A surface that mixes acids, bases and exposed hydrophobic side chains poses an awkward problem: a binder must cover the greasy patches while replacing the water it strips from charged groups. This loop-rich site, on a bacterial ricin-type beta-trefoil lectin domain protein, is such a surface. All structures and binding outcomes here are computed, not measured.

Target: MKKLTFLTSMFFLLIFQASQASAEKVEITLVDQLNGILNGYCFDVAGGNRDIDISKGLQTHTCYSYRGELGEDQVFETTRFADHVLYMPNYDVCATLTGLEAGAKLGLATCNNSELQSISFSDSGKVSPVSAPDLCLTAGEETRFGRGGTSQHQIKTLTLEACSDDKSAYQTWRTRTYDDDPV

Starting minibinder: MIKFTPDMTLEELKESLKELGKLPDEERDKKMAELLDIVAENPEKFSKEQRAAISYFMKENKDD

The predicted pose of the binder on its target:
Amino acid sequence: MKKLTFLTSMFFLLIFQASQASAEKVEITLVDQLNGILNGYCFDVAGGNRDIDISKGLQTHTCYSYRGELGEDQVFETTRFADHVLYMPNYDVCATLTGLEAGAKLGLATCNNSELQSISFSDSGKVSPVSAPDLCLTAGEETRFGRGGTSQHQIKTLTLEACSDDKSAYQTWRTRTYDDDPV
Amino acid sequence: MIKFTPDMTLEELKESLKELGKLPDEERDKKMAELLDIVAENPEKFSKEQRAAISYFMKENKDD
Repeated sequence: MKKLTFLTSMFFLLIFQASQASAEKVEITLVDQLNGILNGYCFDVAGGNRDIDISKGLQTHTCYSYRGELGEDQVFETTRFADHVLYMPNYDVCATLTGLEAGAKLGLATCNNSELQSISFSDSGKVSPVSAPDLCLTAGEETRFGRGGTSQHQIKTLTLEACSDDKSAYQTWRTRTYDDDPV
Repeated sequence: MIKFTPDMTLEELKESLKELGKLPDEERDKKMAELLDIVAENPEKFSKEQRAAISYFMKENKDD
């Protein structure tokens, strides 16, 4: 009786864990709004709406919200986060570091299980290379606006920098779905 | 012509954003700045759906 009950509970938990790993789509957003309008700052594929170019990589940008096709340049799928992979389903690409040093940018490339695509998203909200855990993905302090300054689209860099408490507001991220954050 | 107020309905906001989308970039950016100032000054008056409509409009006009 004791052995059978234990085995049944383990199978049940494993099944739920596998189901929980299925395609949840999220934006990756700064916990601190900073000077962000509307829904704050998100990971974002650089480029204009009709000219999204994955070769430009990721930036920090005004969040658009998860809902609908127009949010796709800010959408990640959580299924591979436990494997340290930040997957963008709408482009079939993975977040890809340009290097493992301070100042490195976050690019996009076909998923290839490389060291540069191995990125931990911790429970504390830090996003770091698995092989360089003292570096954190960091929103830049300066804000650029689109169209040479007349647009209200807020843009910041997204680079690896030393993890530090002084930069916590610029290095602390969370996932968000439309239903998880009604703002 | 196009006006934004803190008491506008979702449907009024959607209609105004549609008209805003027809303007040249300079005029659109100016009106957009006016709208975002109203939202910042009156955060409690803009629902989740109104904020989503504004965000959707901004995405359609993303250039970076």

The 64-residue binder is the first parent. Its helix 2 lies against target Arg147 and Gln152, its helix 3 crosses target Leu38, Tyr64 and Leu70, and its C-terminal tail reaches a group of charged residues.

## Mutant 1: position 52

A52S, in helix 3, ranks about level with the parent. The alanine packs against target Tyr178, whereas the serine lies against target Tyr66, and the salt bridge from binder Lys48 to target Asp179 is lost. Either small side chain seems acceptable, and the parent stays.

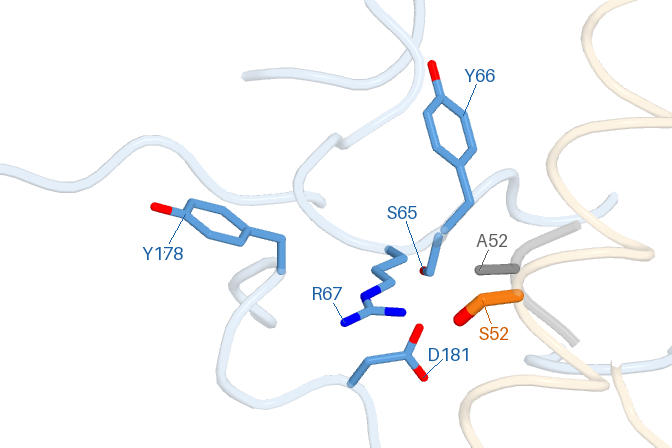
A52S near target Tyr66 and Tyr178, with the old side chain gray, the new one orange and target residues blue. Dashes in these pictures mark polar contacts in a single prediction; the text follows the consensus of the predictions, so the two can differ.

## Mutant 2: positions 25, 60 and 64

With D25K, E60D and D64Q, the mutant is far less likely to bind, by the model. In the parent, binder Asp25 touches target Arg147, Glu60 rests on target Leu70, and Asp64 pairs with target Arg144. The mutant has no reliable pose to inspect. Putting a lysine beside one arginine while removing the other's acidic partner could explain the drop.

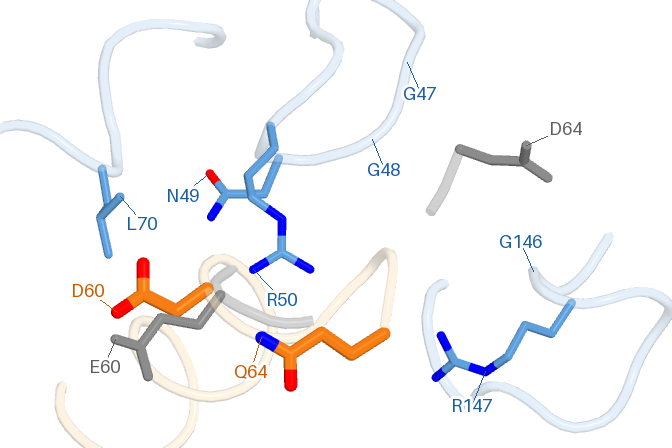
D64Q and E60D, laid onto the parent's pose, near target Gly47, Leu70 and Arg147.

## Mutant 3: position 59

K59G scores below the parent. This helix 3 lysine forms a salt bridge with target Asp73, hydrogen-bonds to Asn49 and lies along Tyr64. Glycine offers only backbone hydrogen bonds to target Glu69 and Leu70, apparently a poor exchange, and it may also loosen the helix.

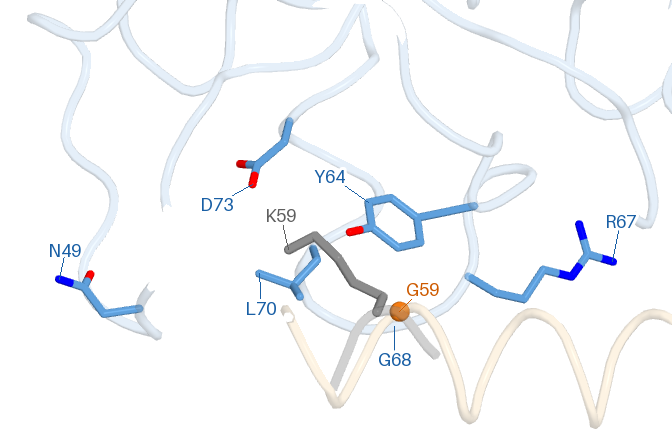
K59G among target Asn49, Tyr64, Leu70 and Asp73.

## Mutant 4: positions 59 and 62

The pair K59Y and K62M is predicted to bind more weakly. Binder Tyr59 still packs on target Tyr64 and Leu70 but cannot supply a positive charge to Asp73. In the tail, binder Lys62 bridges target Asp44 and Asp73 and hydrogen-bonds to the backbone of Val45 and Gly47; methionine instead lies against target Gln152. Leaving those acids without either lysine is the likely cost.

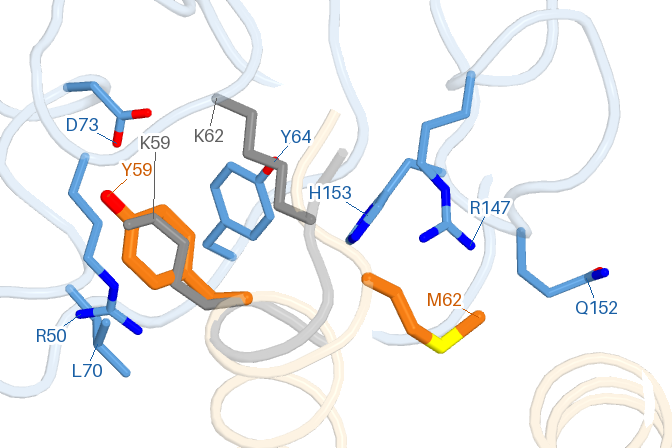
K62M and K59Y near target Tyr64, Asp73 and Gln152, with the old binder laid onto the new pose.

## Mutant 5: positions 25, 42 and 52

Together, D25I, N42H and A52S rank better, and this mutant becomes the parent. Binder Ile25 packs on target Arg147 as the aspartate did, and binder Arg28 no longer sits close to that like charge. Position 42, in a loop, has no lasting target contact before or after, and Ser52 only grazes target Ser65 and Tyr66. Since A52S alone is neutral, the other changes probably matter, but their shares are unknown.

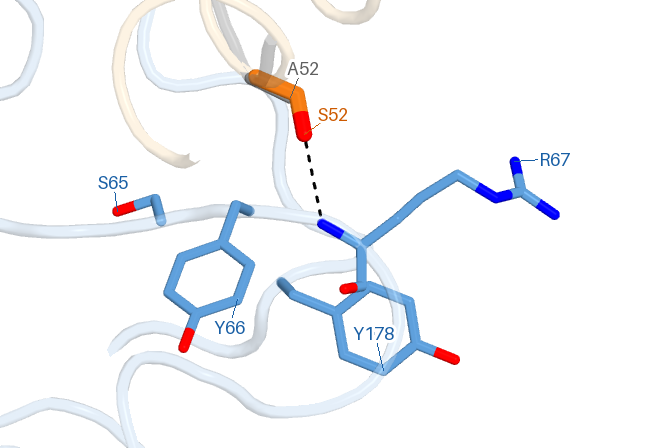
A52S beside target Ser65, Tyr66 and Tyr178.

## Mutant 6: positions 48 and 62

Combining K48Y with K62N gives what is expected to be a much weaker binder. Position 48 trades contact with target Asp179 for Asn39, Ser65 and Arg176. Binder Asn62, short and neutral, gives up the lysine's salt bridges and just brushes target Arg147 and His153. Binder Asp64 also loses target Arg144, suggesting that the tail has come loose, though either change could contribute.

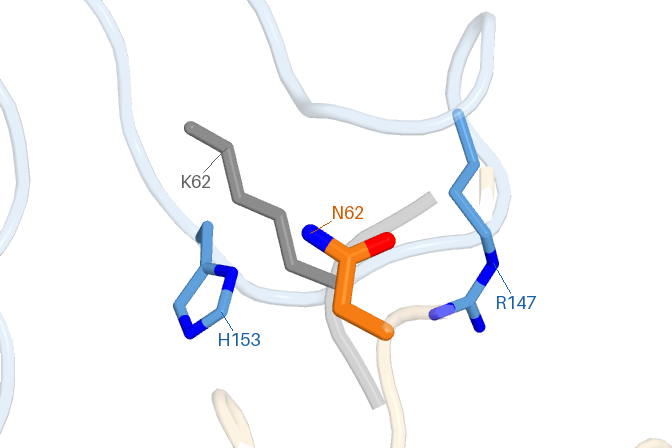
K62N near target Arg147 and His153, with the old binder laid onto the new pose.

## Mutant 7: positions 33, 36 and 58

A33Y, L36Y and M58Q rank far worse, and the model finds no convincing pose. In the parent all three positions pack on target Gln152, with Leu36 and Met58 also covering target Ile37. Two bulky rings on helix 2 may crowd this patch, while glutamine makes it more polar.

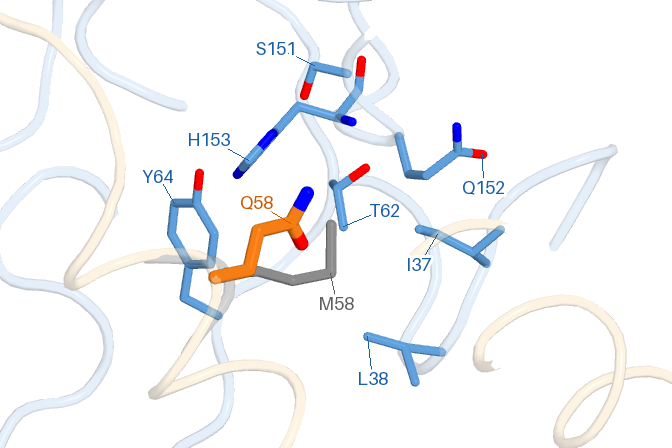
M58Q, laid onto the parent's pose, near target Ile37, Gln152 and His153.

## Mutant 8: positions 25 and 59

I25A with K59R scores about the same as the parent, which is retained. Alanine keeps only a trace of the isoleucine's contact with target Arg147. Binder Arg59 loses the hydrogen bond to target Asn49 but preserves the Asp73 salt bridge and the packing on Tyr64. Unless the changes offset each other, position 25 needs little bulk and position 59 can take either base.

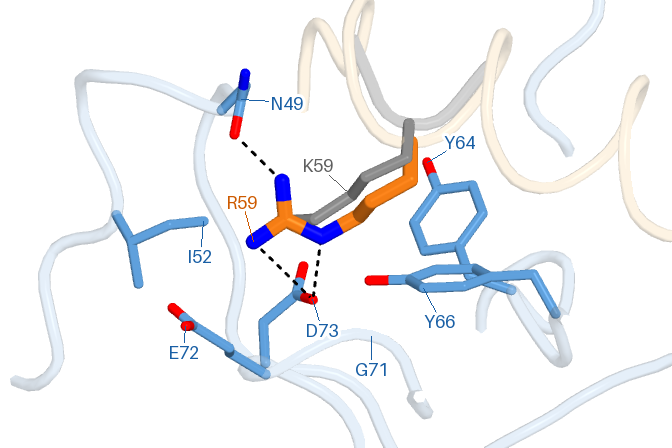
K59R near target Asn49, Tyr64, Tyr66 and Asp73.

## Mutant 9: positions 58 and 61

The model rates M58Y plus N61S as less likely to bind. Binder Tyr58 keeps the methionine's packing on target Ile37, Gln152 and His153 and adds hydrogen bonds to the target backbone. Ser61 retains the asparagine's backbone bond to target Arg147 and gains one to His153. Binder Met32 does lose target Gln152, but the contacts do not clearly explain the decline.

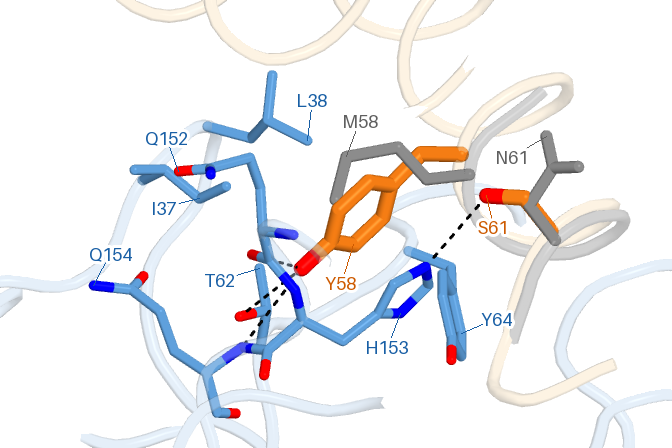
M58Y and N61S near target Ile37, Gln152 and His153.

## Mutant 10: position 55

S55L is predicted to bind more tightly and is carried forward. The serine, midway along helix 3, touches only target Tyr64, while leucine also reaches Leu38 and Asn39. It probably buries more nonpolar surface between the target's leucine and aromatic ring, and leucine suits a helix well.

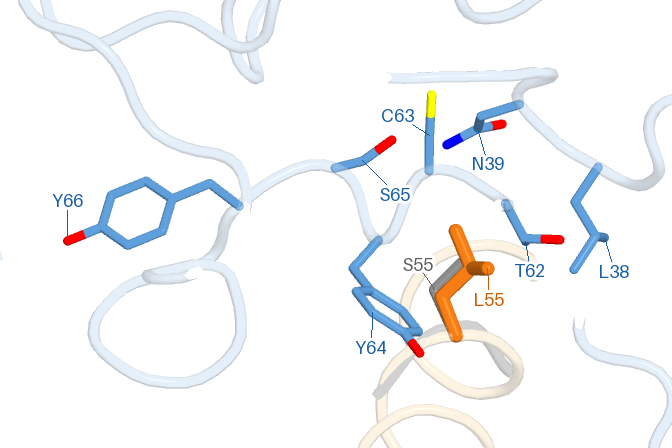
S55L among target Leu38, Asn39 and Tyr64.

## Mutant 11: positions 33, 59 and 62

A33E, K59L and K62L together score far below the parent. Binder Glu33 loses the alanine's contact with target Gln152. Both leucines pack on target Tyr64, but neither can pair with the acids as the lysines do. The pose shifts, and binder Asp29 parts from target Arg147. Hydrophobic contact seems unable to replace this charge pairing, although A33E may share the blame.

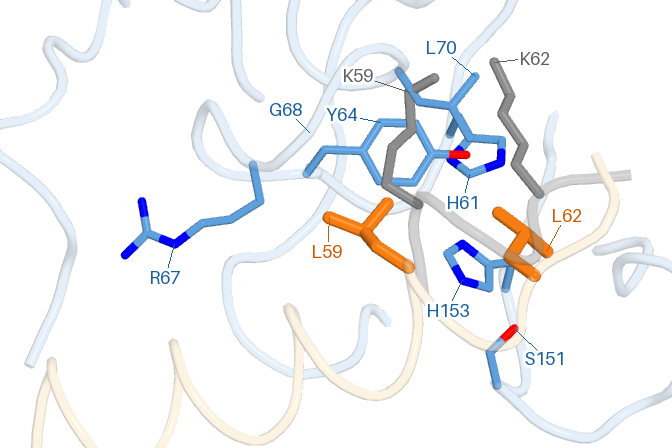
K62L and K59L near target His61, Tyr64, Leu70 and His153.

## Mutant 12: positions 58, 59 and 64

The mutant carrying M58L, K59R and D64N is expected to be a far weaker binder. Binder Leu58 keeps its backbone bond to target His153 but loses the methionine's packing. Arg59 now lies toward target Arg67 and Leu70, without the Asp73 salt bridge, and neutral Asn64 forfeits the one to target Arg144. K59R is tolerated in mutant 8, so I suspect the other changes or the combination.

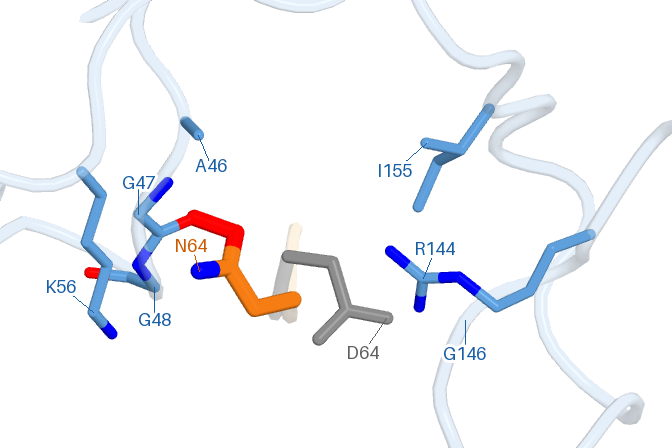
D64N near target Gly47, Arg144 and Ile155.

## Mutant 13: positions 51 and 60

R51N and E60L, both in helix 3, score above the parent, making this the new parent. Binder Arg51 hydrogen-bonds to the backbone of target Leu38, whereas asparagine packs against that residue. Binder Glu60 hardly touches target Asn49, but its replacement settles on target Leu70. The leucine pairing is a plausible source of the gain, though neither change is tested alone.

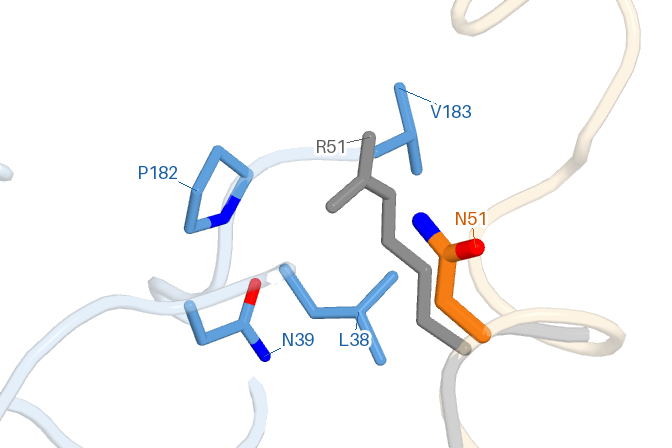
R51N beside target Leu38, Asn39 and Val183.

## Mutant 14: position 48

K48R ranks worse. The lysine lies against target Asp181 and Val183, while arginine rests on Tyr178, and binder Lys62 loses its contact with target His153. The charge is conserved, so the broader guanidinium group may simply fit this edge less well.

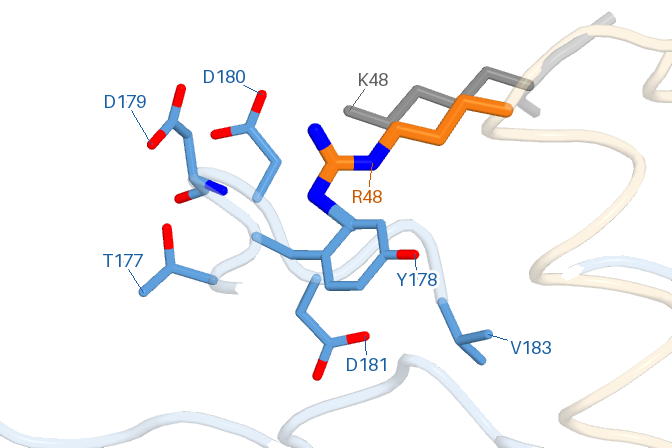
K48R near target Tyr178, Asp181 and Val183.

## Mutant 15: position 29

D29Y, in helix 2, is predicted to bind much more weakly. The aspartate forms a salt bridge with target Arg147 and a hydrogen bond with Thr150. Tyrosine packs against both but makes neither bond, and binder Asn61 also loses its backbone bond to Arg147. The carboxylate appears to hold this target loop in register.

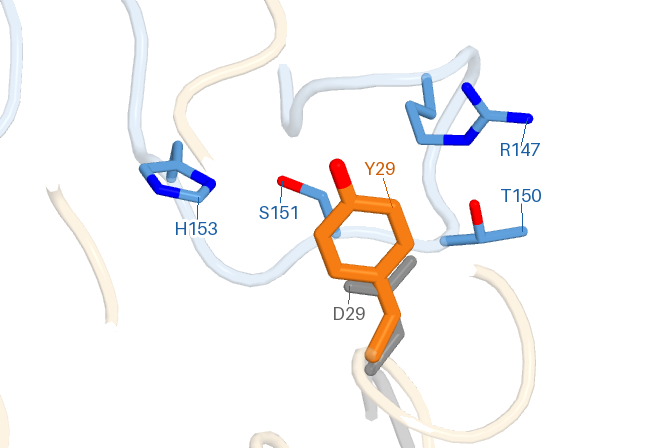
D29Y against target Arg147, Thr150 and Ser151.

## What the predictions favor

The best design is mutant 13, which carries D25I, N42H, R51N, A52S, S55L and E60L. It ranks far better than the start, and its modelled interface is confident.

Final minibinder: MIKFTPDMTLEELKESLKELGKLPIEERDKKMAELLDIVAEHPEKFSKEQNSAILYFMKLNKDD

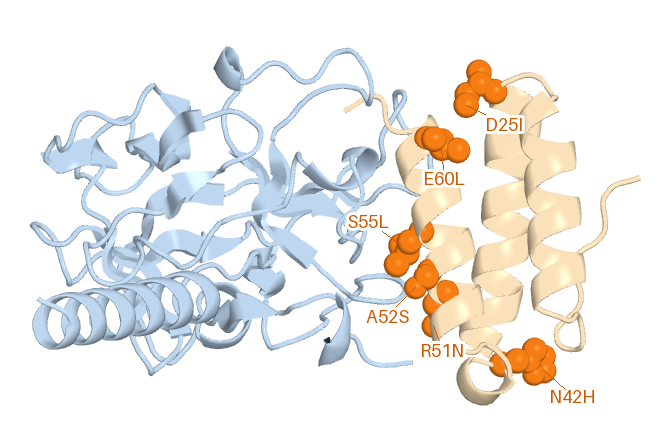
The final complex, with the target pale blue, the binder pale orange and side chains that differ from the start as orange spheres.

The predictions favor complementary charges around a hydrophobic middle. Binder position 29 wants an acid for target Arg147, and position 59 a base that reaches target Asp73; single changes support both. Lys62, facing target Asp44 and Asp73, and Asp64, facing target Arg144, also look important, though they are only ever changed alongside other positions.

Between these charges, the model prefers leucine at binder position 55, against target Leu38 and Tyr64, and possibly at 60, against target Leu70. Binder Ala33, Leu36 and Met58 are best left to cover the patch around target Ile37 and Gln152, and lysine is preferred to arginine at 48. Positions 25 and 52 appear more forgiving. The thing to avoid is trading a paired charge for a neutral side chain, even one that packs against the target.